Side-chain replacements in a minibinder against a carboxypeptidase regulatory-like domain-containing protein

The target is a carboxypeptidase regulatory-like domain-containing protein from Planctomycetaceae.

Target sequence: MQKKSKRFSLLFCLLITACAQGPTDTPPLARVKGKVTLDGQPLTSGSVQFTPDKNRGTTGRMALGNINEDGTFELMTIRAGDGAQVGYHLVAIESYESTAFDPNQPVNQAPKSLIPKRYTDPKTSELTAEVKSGEDNFFTFDLKSKP

Starting binder sequence: DFYAYFAIKMRGLGYLEEDIPTIYGYFELFFAEAQRRAGRPLTEDERYDVLEEFVDELRRMAQ

All structures and binding changes here are computational predictions, not measurements.

Step 1. The starting binder, the first parent, receives Y5D and E52Y. Tyr5 in helix 1 rests on target Leu64 and Met76, and Glu52 in helix 3 on target Met62. For this pair, the model expects binding to fall sharply. No reliable complex emerges, perhaps because aspartate puts a charge against a hydrophobic patch, although E52Y may contribute. The parent is kept.

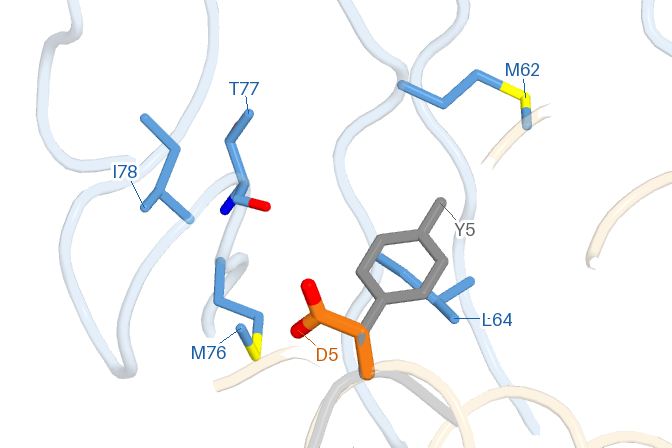
Y5D overlaid on the parent's pose near target Met62, Leu64 and Met76, with the old side chain gray, the new one orange and target residues blue. The close-ups each come from a single predicted structure, whose polar contacts are dashed; the text follows the consensus of the predictions, so the two can differ.

Step 2. L13M, Y48W and E53Y come together. Leu13 in helix 1 grazes target Glu94, Tyr96 and Pro111; in helix 3, Tyr48 lies against target Arg61 and Glu53 has no steady partner. If we introduce all three, we see looser predicted binding, so the parent stays. Met13 no longer reaches target Pro111, Trp48 still meets target Arg61 and Tyr53 remains unengaged. These small differences leave the decline unexplained.

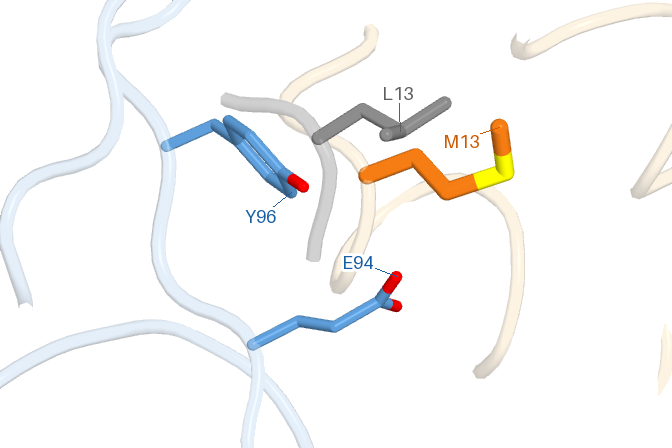
L13M beside target Glu94 and Tyr96.

Step 3. A4L and M61R alter Ala4 in helix 1, which touches target Met76, and Met61 in helix 3, which touches target Val107. Taken as a pair, they appear to favor binding in the model, and the variant becomes the parent. Leu4 reaches target Ala80 as well as Met76, while binder Arg61 lies against target Pro106. Leucine may bury more nonpolar surface, but neither replacement is tested alone.

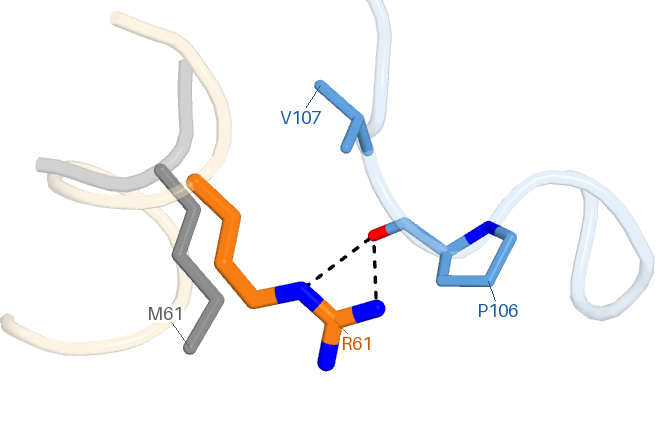
M61R beside target Pro106 and Val107.

Step 4. I23L changes a helix 2 residue that sits against target Phe101. As modelled, the variant probably binds about as strongly as the parent, which is retained. Leu23 meets the same ring, suggesting that either hydrophobic isomer serves in this background.

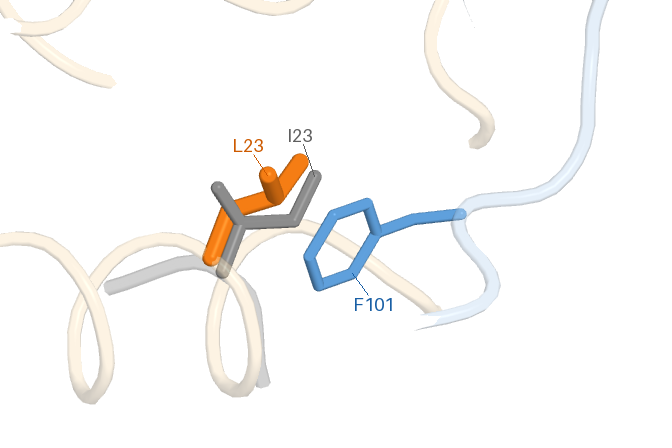
I23L beside target Phe101.

Step 5. The replacements are I8E, G12W and A62Y. In helix 1, Ile8 covers target Leu64, Gly65, Asn66 and Met76, with a backbone hydrogen bond to Asn66, while Gly12 skims target residues including Ser47 and Glu94. Loop residue Ala62 touches target Ala110. With these changes, the binder is predicted to bind far less avidly, and none is kept. The model cannot place the variant with confidence. A buried charge at position 8 and crowding at position 12 are both plausible causes.

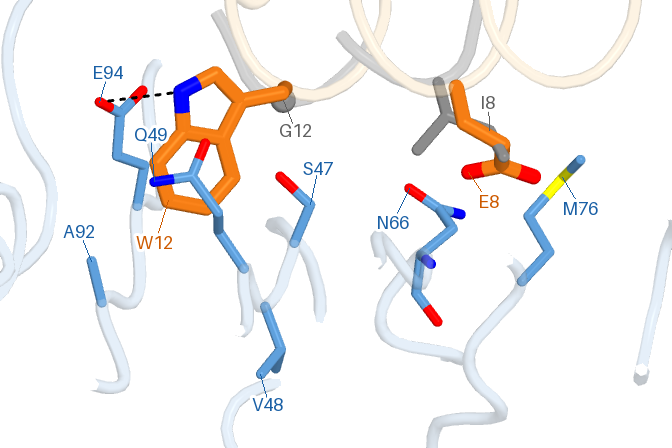
G12W and I8E with target Ser47, Gln49, Asn66, Met76 and Glu94.

Step 6. Y5I replaces the binder ring lying on target Leu64 and Met76. For Y5I, the model expects binding to rise, and it is carried forward. Ile5 keeps both partners, binder Lys9 gains a salt bridge to target Glu94, and binder Tyr48 takes over from Glu52 against target Met62, although Leu4 loses target Ala80. The smaller hydrophobic side chain may let helix 1 settle in a way that suits Lys9.

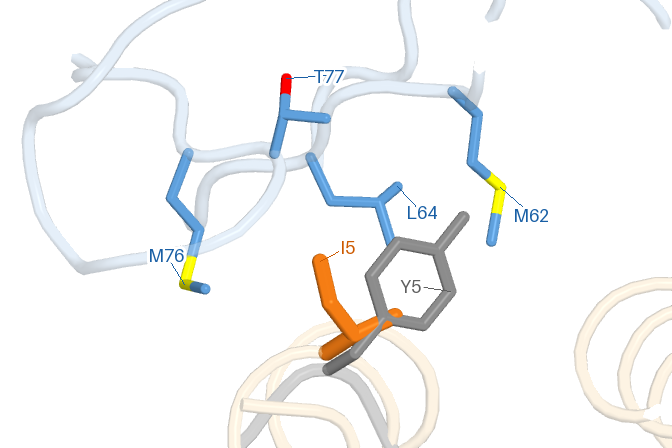
Y5I among target Met62, Leu64, Met76 and Thr77.

Step 7. R11E and Y15R alter Arg11 in helix 1, which lies against and hydrogen-bonds to target Asn66, and loop residue Tyr15, which contacts target Thr99 and Phe101. If we introduce both, we see much looser predicted binding, and the parent stands. Glu11 only brushes target Asn66, while Arg15 trades the ring's contacts for a hydrogen bond to the backbone of target Gln109. That bond probably cannot repay the lost packing.

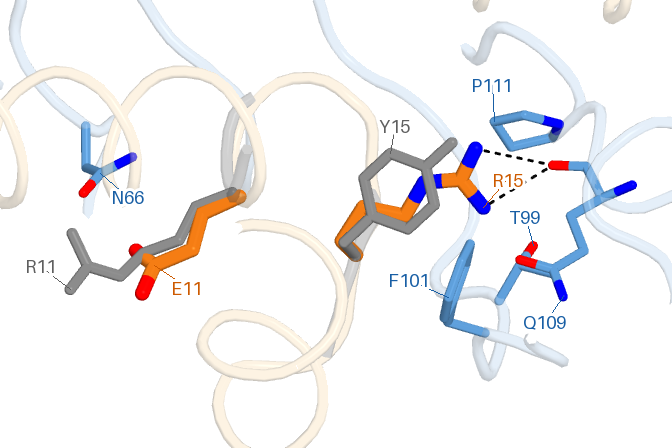
Y15R and R11E with target Asn66, Thr99, Phe101 and Gln109.

Step 8. K9E, R11A and E44K are combined. Binder Lys9 hydrogen-bonds to target Gln49, touches Leu64 and pairs with Glu94; binder Arg11 engages target Asn66, and Glu44 in helix 3 meets target Arg61. Taken together, the replacements appear to disfavor modelled binding strongly and are dropped. No dependable arrangement is found. Each charge reversal could bring like charges together, at target Glu94 and Arg61 respectively.

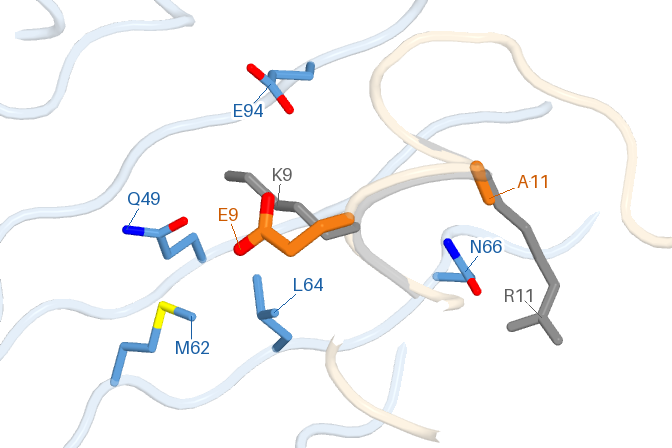
K9E and R11A overlaid on the parent's pose near target Gln49, Leu64, Asn66 and Glu94.

Step 9. L4S and G12Y both fall in helix 1, where Leu4 touches target Met76 and Gly12 lightly contacts the target around Ser47, Asn66 and Glu94. As computed, this variant probably binds much less strongly, so the parent remains. Its placement is uncertain. As in step 5, a large ring may not fit at position 12, though serine also removes nonpolar surface at position 4.

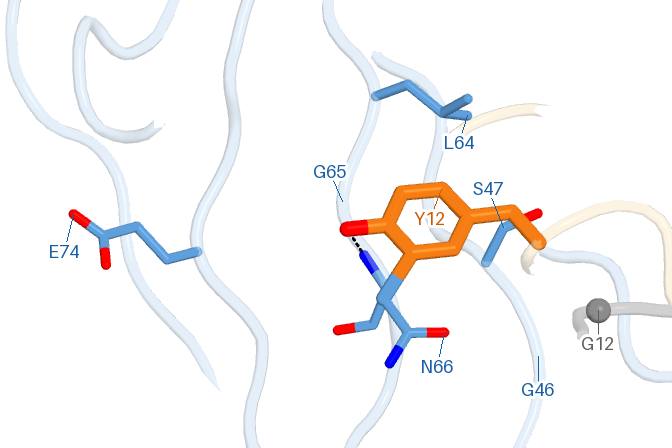
G12Y with target Gly46, Ser47, Leu64, Gly65 and Asn66.

Step 10. I23L is applied to the parent carrying Ile5, where Ile23 still rests on target Phe101. With I23L, the binder is predicted to bind less avidly, and the replacement is not adopted. Leu23 keeps the ring contact, but binder Lys9 loses its salt bridge to target Glu94. The contrast with step 4 suggests an indirect effect that depends on the surrounding sequence.

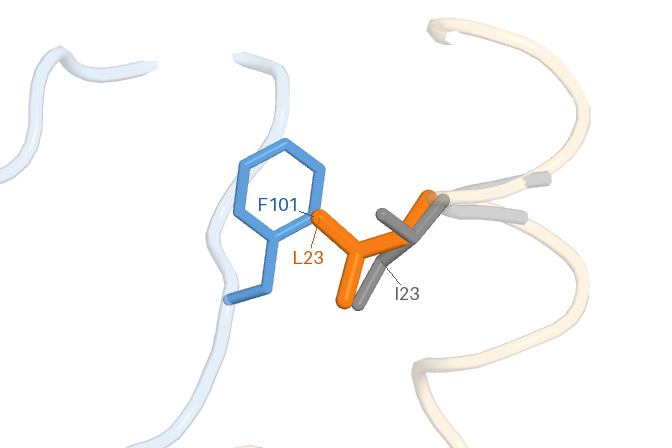
I23L next to target Phe101.

Step 11. E44D, Y48F and R61I all lie in helix 3. Glu44 contacts target Arg61, Tyr48 contacts target Arg61 and Met62, and the binder's own Arg61 grazes target Val107. For this set, the model expects binding to fall, leaving the parent in place. Asp44 scarcely reaches target Arg61, Phe48 keeps it but loses target Met62, and Ile61 meets target Pro106. Thinner coverage of target Arg61 and Met62 may be responsible.

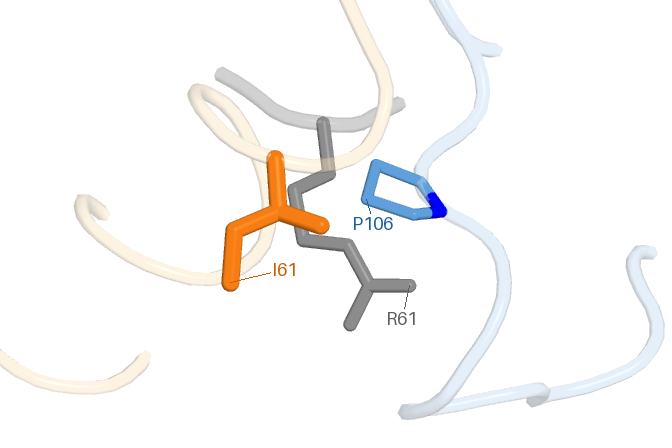
R61I near target Pro106, with the parent overlaid on the new pose.

Step 12. I5Y, K9R and I23L come together. Ile5 touches target Leu64 and Met76, Lys9 engages target Gln49, Leu64 and Glu94, and Ile23 meets target Phe101. If we introduce these, we see tighter predicted binding, and all three pass into the parent. Tyr5 adds a hydrogen bond to the backbone of target Met62. Arg9 exchanges target Gln49 for Met62 while keeping Leu64 and the Glu94 salt bridge, and Leu23 stays on target Phe101. Leu4 regains target Ala80, and Tyr48 loses target Met62. Only K9R separates this design from the step 4 variant, which points to arginine, perhaps for its longer reach.

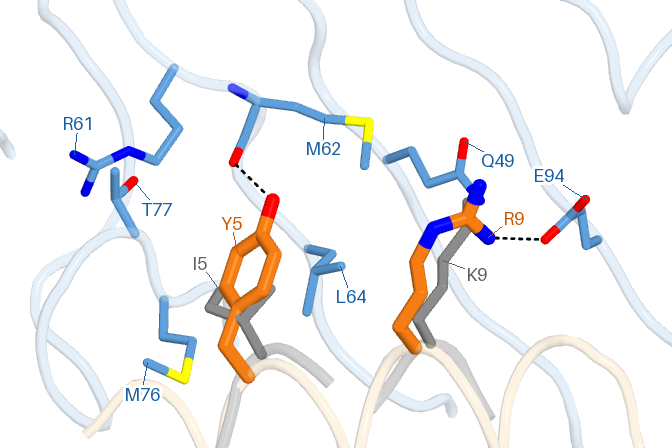
I5Y and K9R among target Gln49, Met62, Leu64, Met76 and Glu94.

Step 13. D19S accompanies R61Q. Asp19 in helix 2 touches target Phe101 and hydrogen-bonds to its backbone, while binder Arg61 rests on target Val107. Taken together, the two appear binding-neutral in the model, and the parent is unchanged. Ser19 preserves both interactions, Gln61 only skims target Val107 and Asn108, and Ala62 gains a backbone hydrogen bond with target Ala110. A small polar residue may suffice at position 19.

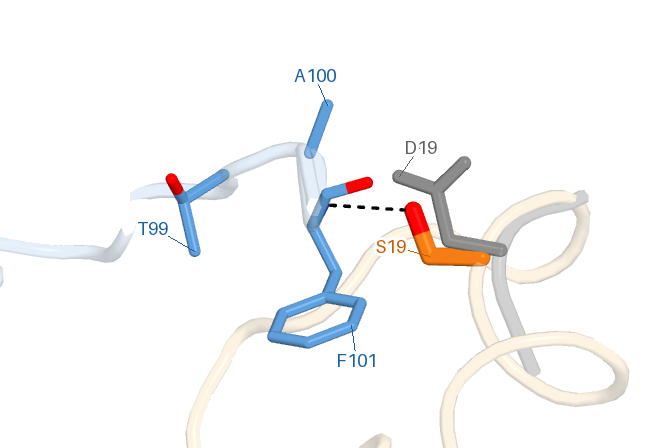
D19S beside target Thr99, Ala100 and Phe101.

Step 14. D19S is now paired with T22E, also in helix 2; both original residues contact target Phe101. As modelled, this variant probably binds about as strongly as the parent, which stays. Ser19 keeps the hydrogen bond, Glu22 still lies against target Phe101, and Ala62 again bonds to the backbone of target Ala110. Glutamate's methylene groups may stand in for threonine's nonpolar surface.

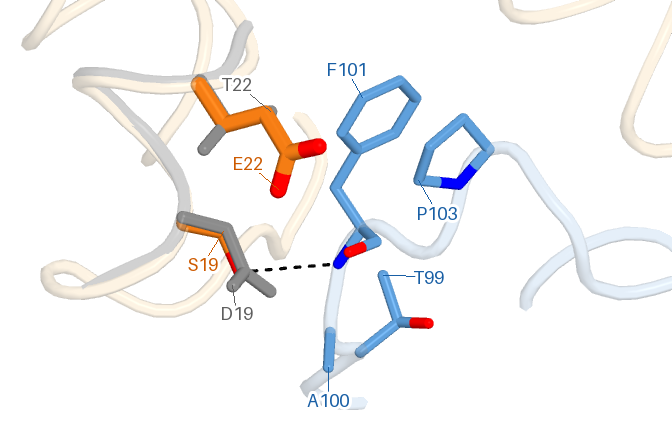
D19S and T22E with target Thr99, Ala100, Phe101 and Pro103.

Step 15. D45E and R61I alter helix 3, where Asp45 forms a salt bridge with target Arg61 and binder Arg61 touches target Val107. With both, the binder is expected to bind much as before, and neither is retained. Glu45 maintains the bridge, suggesting that charge matters more than length here. Ile61 merely brushes target Val107 and Asn108, while Ala62 gains the backbone bond to target Ala110.

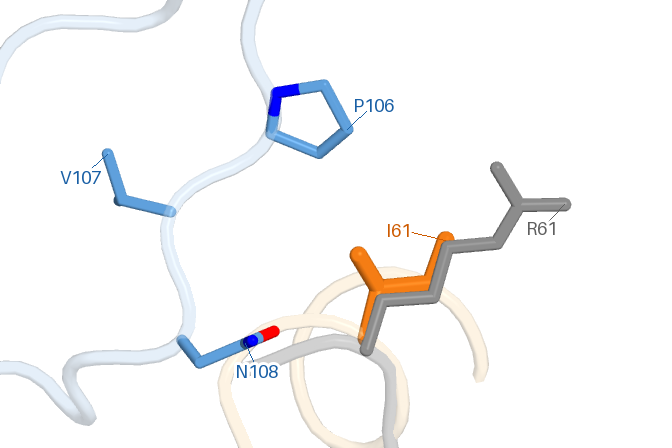
R61I beside target Pro106, Val107 and Asn108.

Step 16. Y5M, T22Y and A62Q are combined. Tyr5 covers target Leu64 and Met76 and bonds to the Met62 backbone; Thr22 touches target Phe101, and Ala62 target Ala110. For this set, the model expects binding to fall steeply, so the parent is kept. Met5 and Tyr22 preserve the packing, and Gln62 adds target Pro111. However, the hydrogen bond from position 5 disappears, Leu4 loses target Ala80 and Arg9 loses target Met62. Helix 1 may be less well seated, though no single replacement can be blamed.

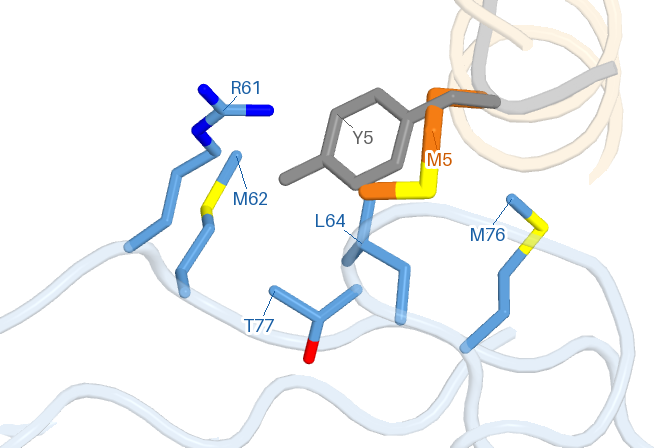
Y5M among target Arg61, Met62, Leu64 and Met76.

Step 17. L16F changes a binder loop residue that touches target Ala100 and shares a backbone hydrogen bond with target Thr99. If we introduce it, predicted binding holds steady, and the parent keeps leucine. Phe16 spreads over target Ser98, Thr99 and Ala100, and Tyr15 gains target Ala100, but the backbone bond is lost. The gains and the loss may cancel.

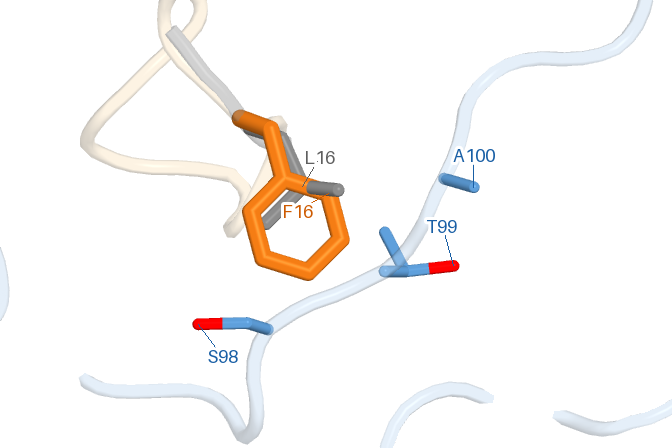
L16F beside target Ser98, Thr99 and Ala100.

Step 18. R9K is paired with D19S. Arg9 lies on target Met62 and Leu64 and bridges to Glu94, while Asp19 engages target Phe101. Taken together, the replacements appear to disfavor modelled binding strongly and are discarded. Lys9 keeps target Leu64 and bonds to Gln49, but loses Met62 and the salt bridge; Tyr5 also loses its hydrogen bond. Ser19 retains its contacts, Glu52 gains target Met62 and Ala62 bonds to target Ala110. Since D19S is tolerated in steps 13 and 14, R9K is the likelier cause.

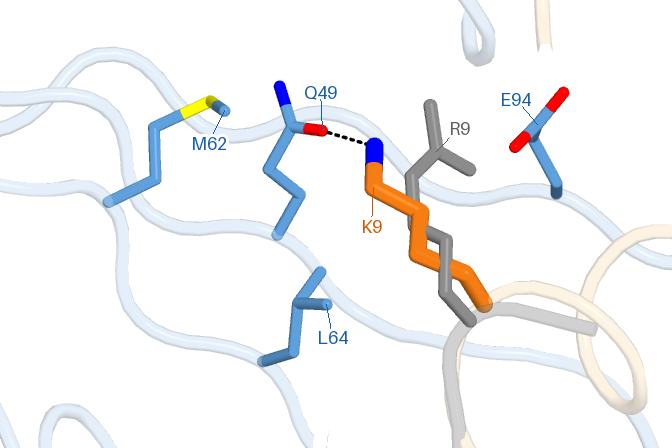
R9K among target Gln49, Met62, Leu64 and Glu94.

The best design is that of step 12, carrying A4L, K9R, I23L and M61R. Its interface is modelled with confidence, and its predicted binding is far better than that of the starting binder.

Final binder sequence: DFYLYFAIRMRGLGYLEEDIPTLYGYFELFFAEAQRRAGRPLTEDERYDVLEEFVDELRRRAQ

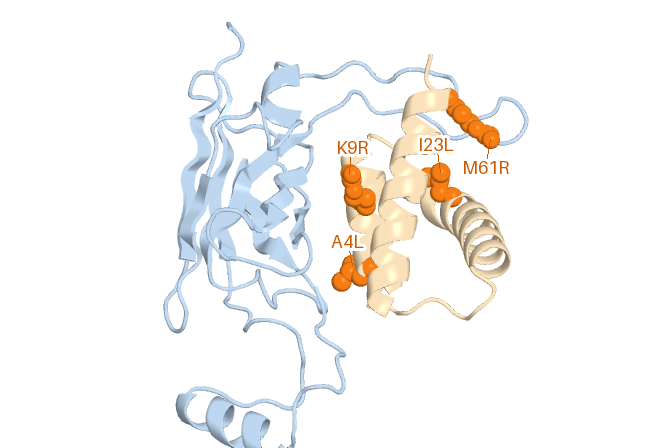
The final complex, with the target pale blue, the binder pale orange and side chains that differ from the start as orange spheres.

The predictions favor a helix 1 that covers target Leu64 and Met76 with hydrophobic side chains at positions 4, 5 and 8. Arginine is preferred at position 9, spanning target Met62 and Glu94, alongside a Tyr5 that bonds to the target backbone; with Lys9, isoleucine does better than tyrosine at position 5. Binder Arg11 covers target Asn66. Binder Tyr15, Thr22, Leu23 and Tyr26 supply nonpolar surface around target Phe101, with a small hydrogen-bonding residue at position 19, while an acid at position 45 and Tyr48 meet target Arg61.

Binder positions 16 and 61 appear more tolerant. The predictions disfavor variants with acids at positions 5, 8, 9 or 11, large rings in place of Gly12, or arginine in place of Tyr15, although each of these warnings rests on replacements made in combination.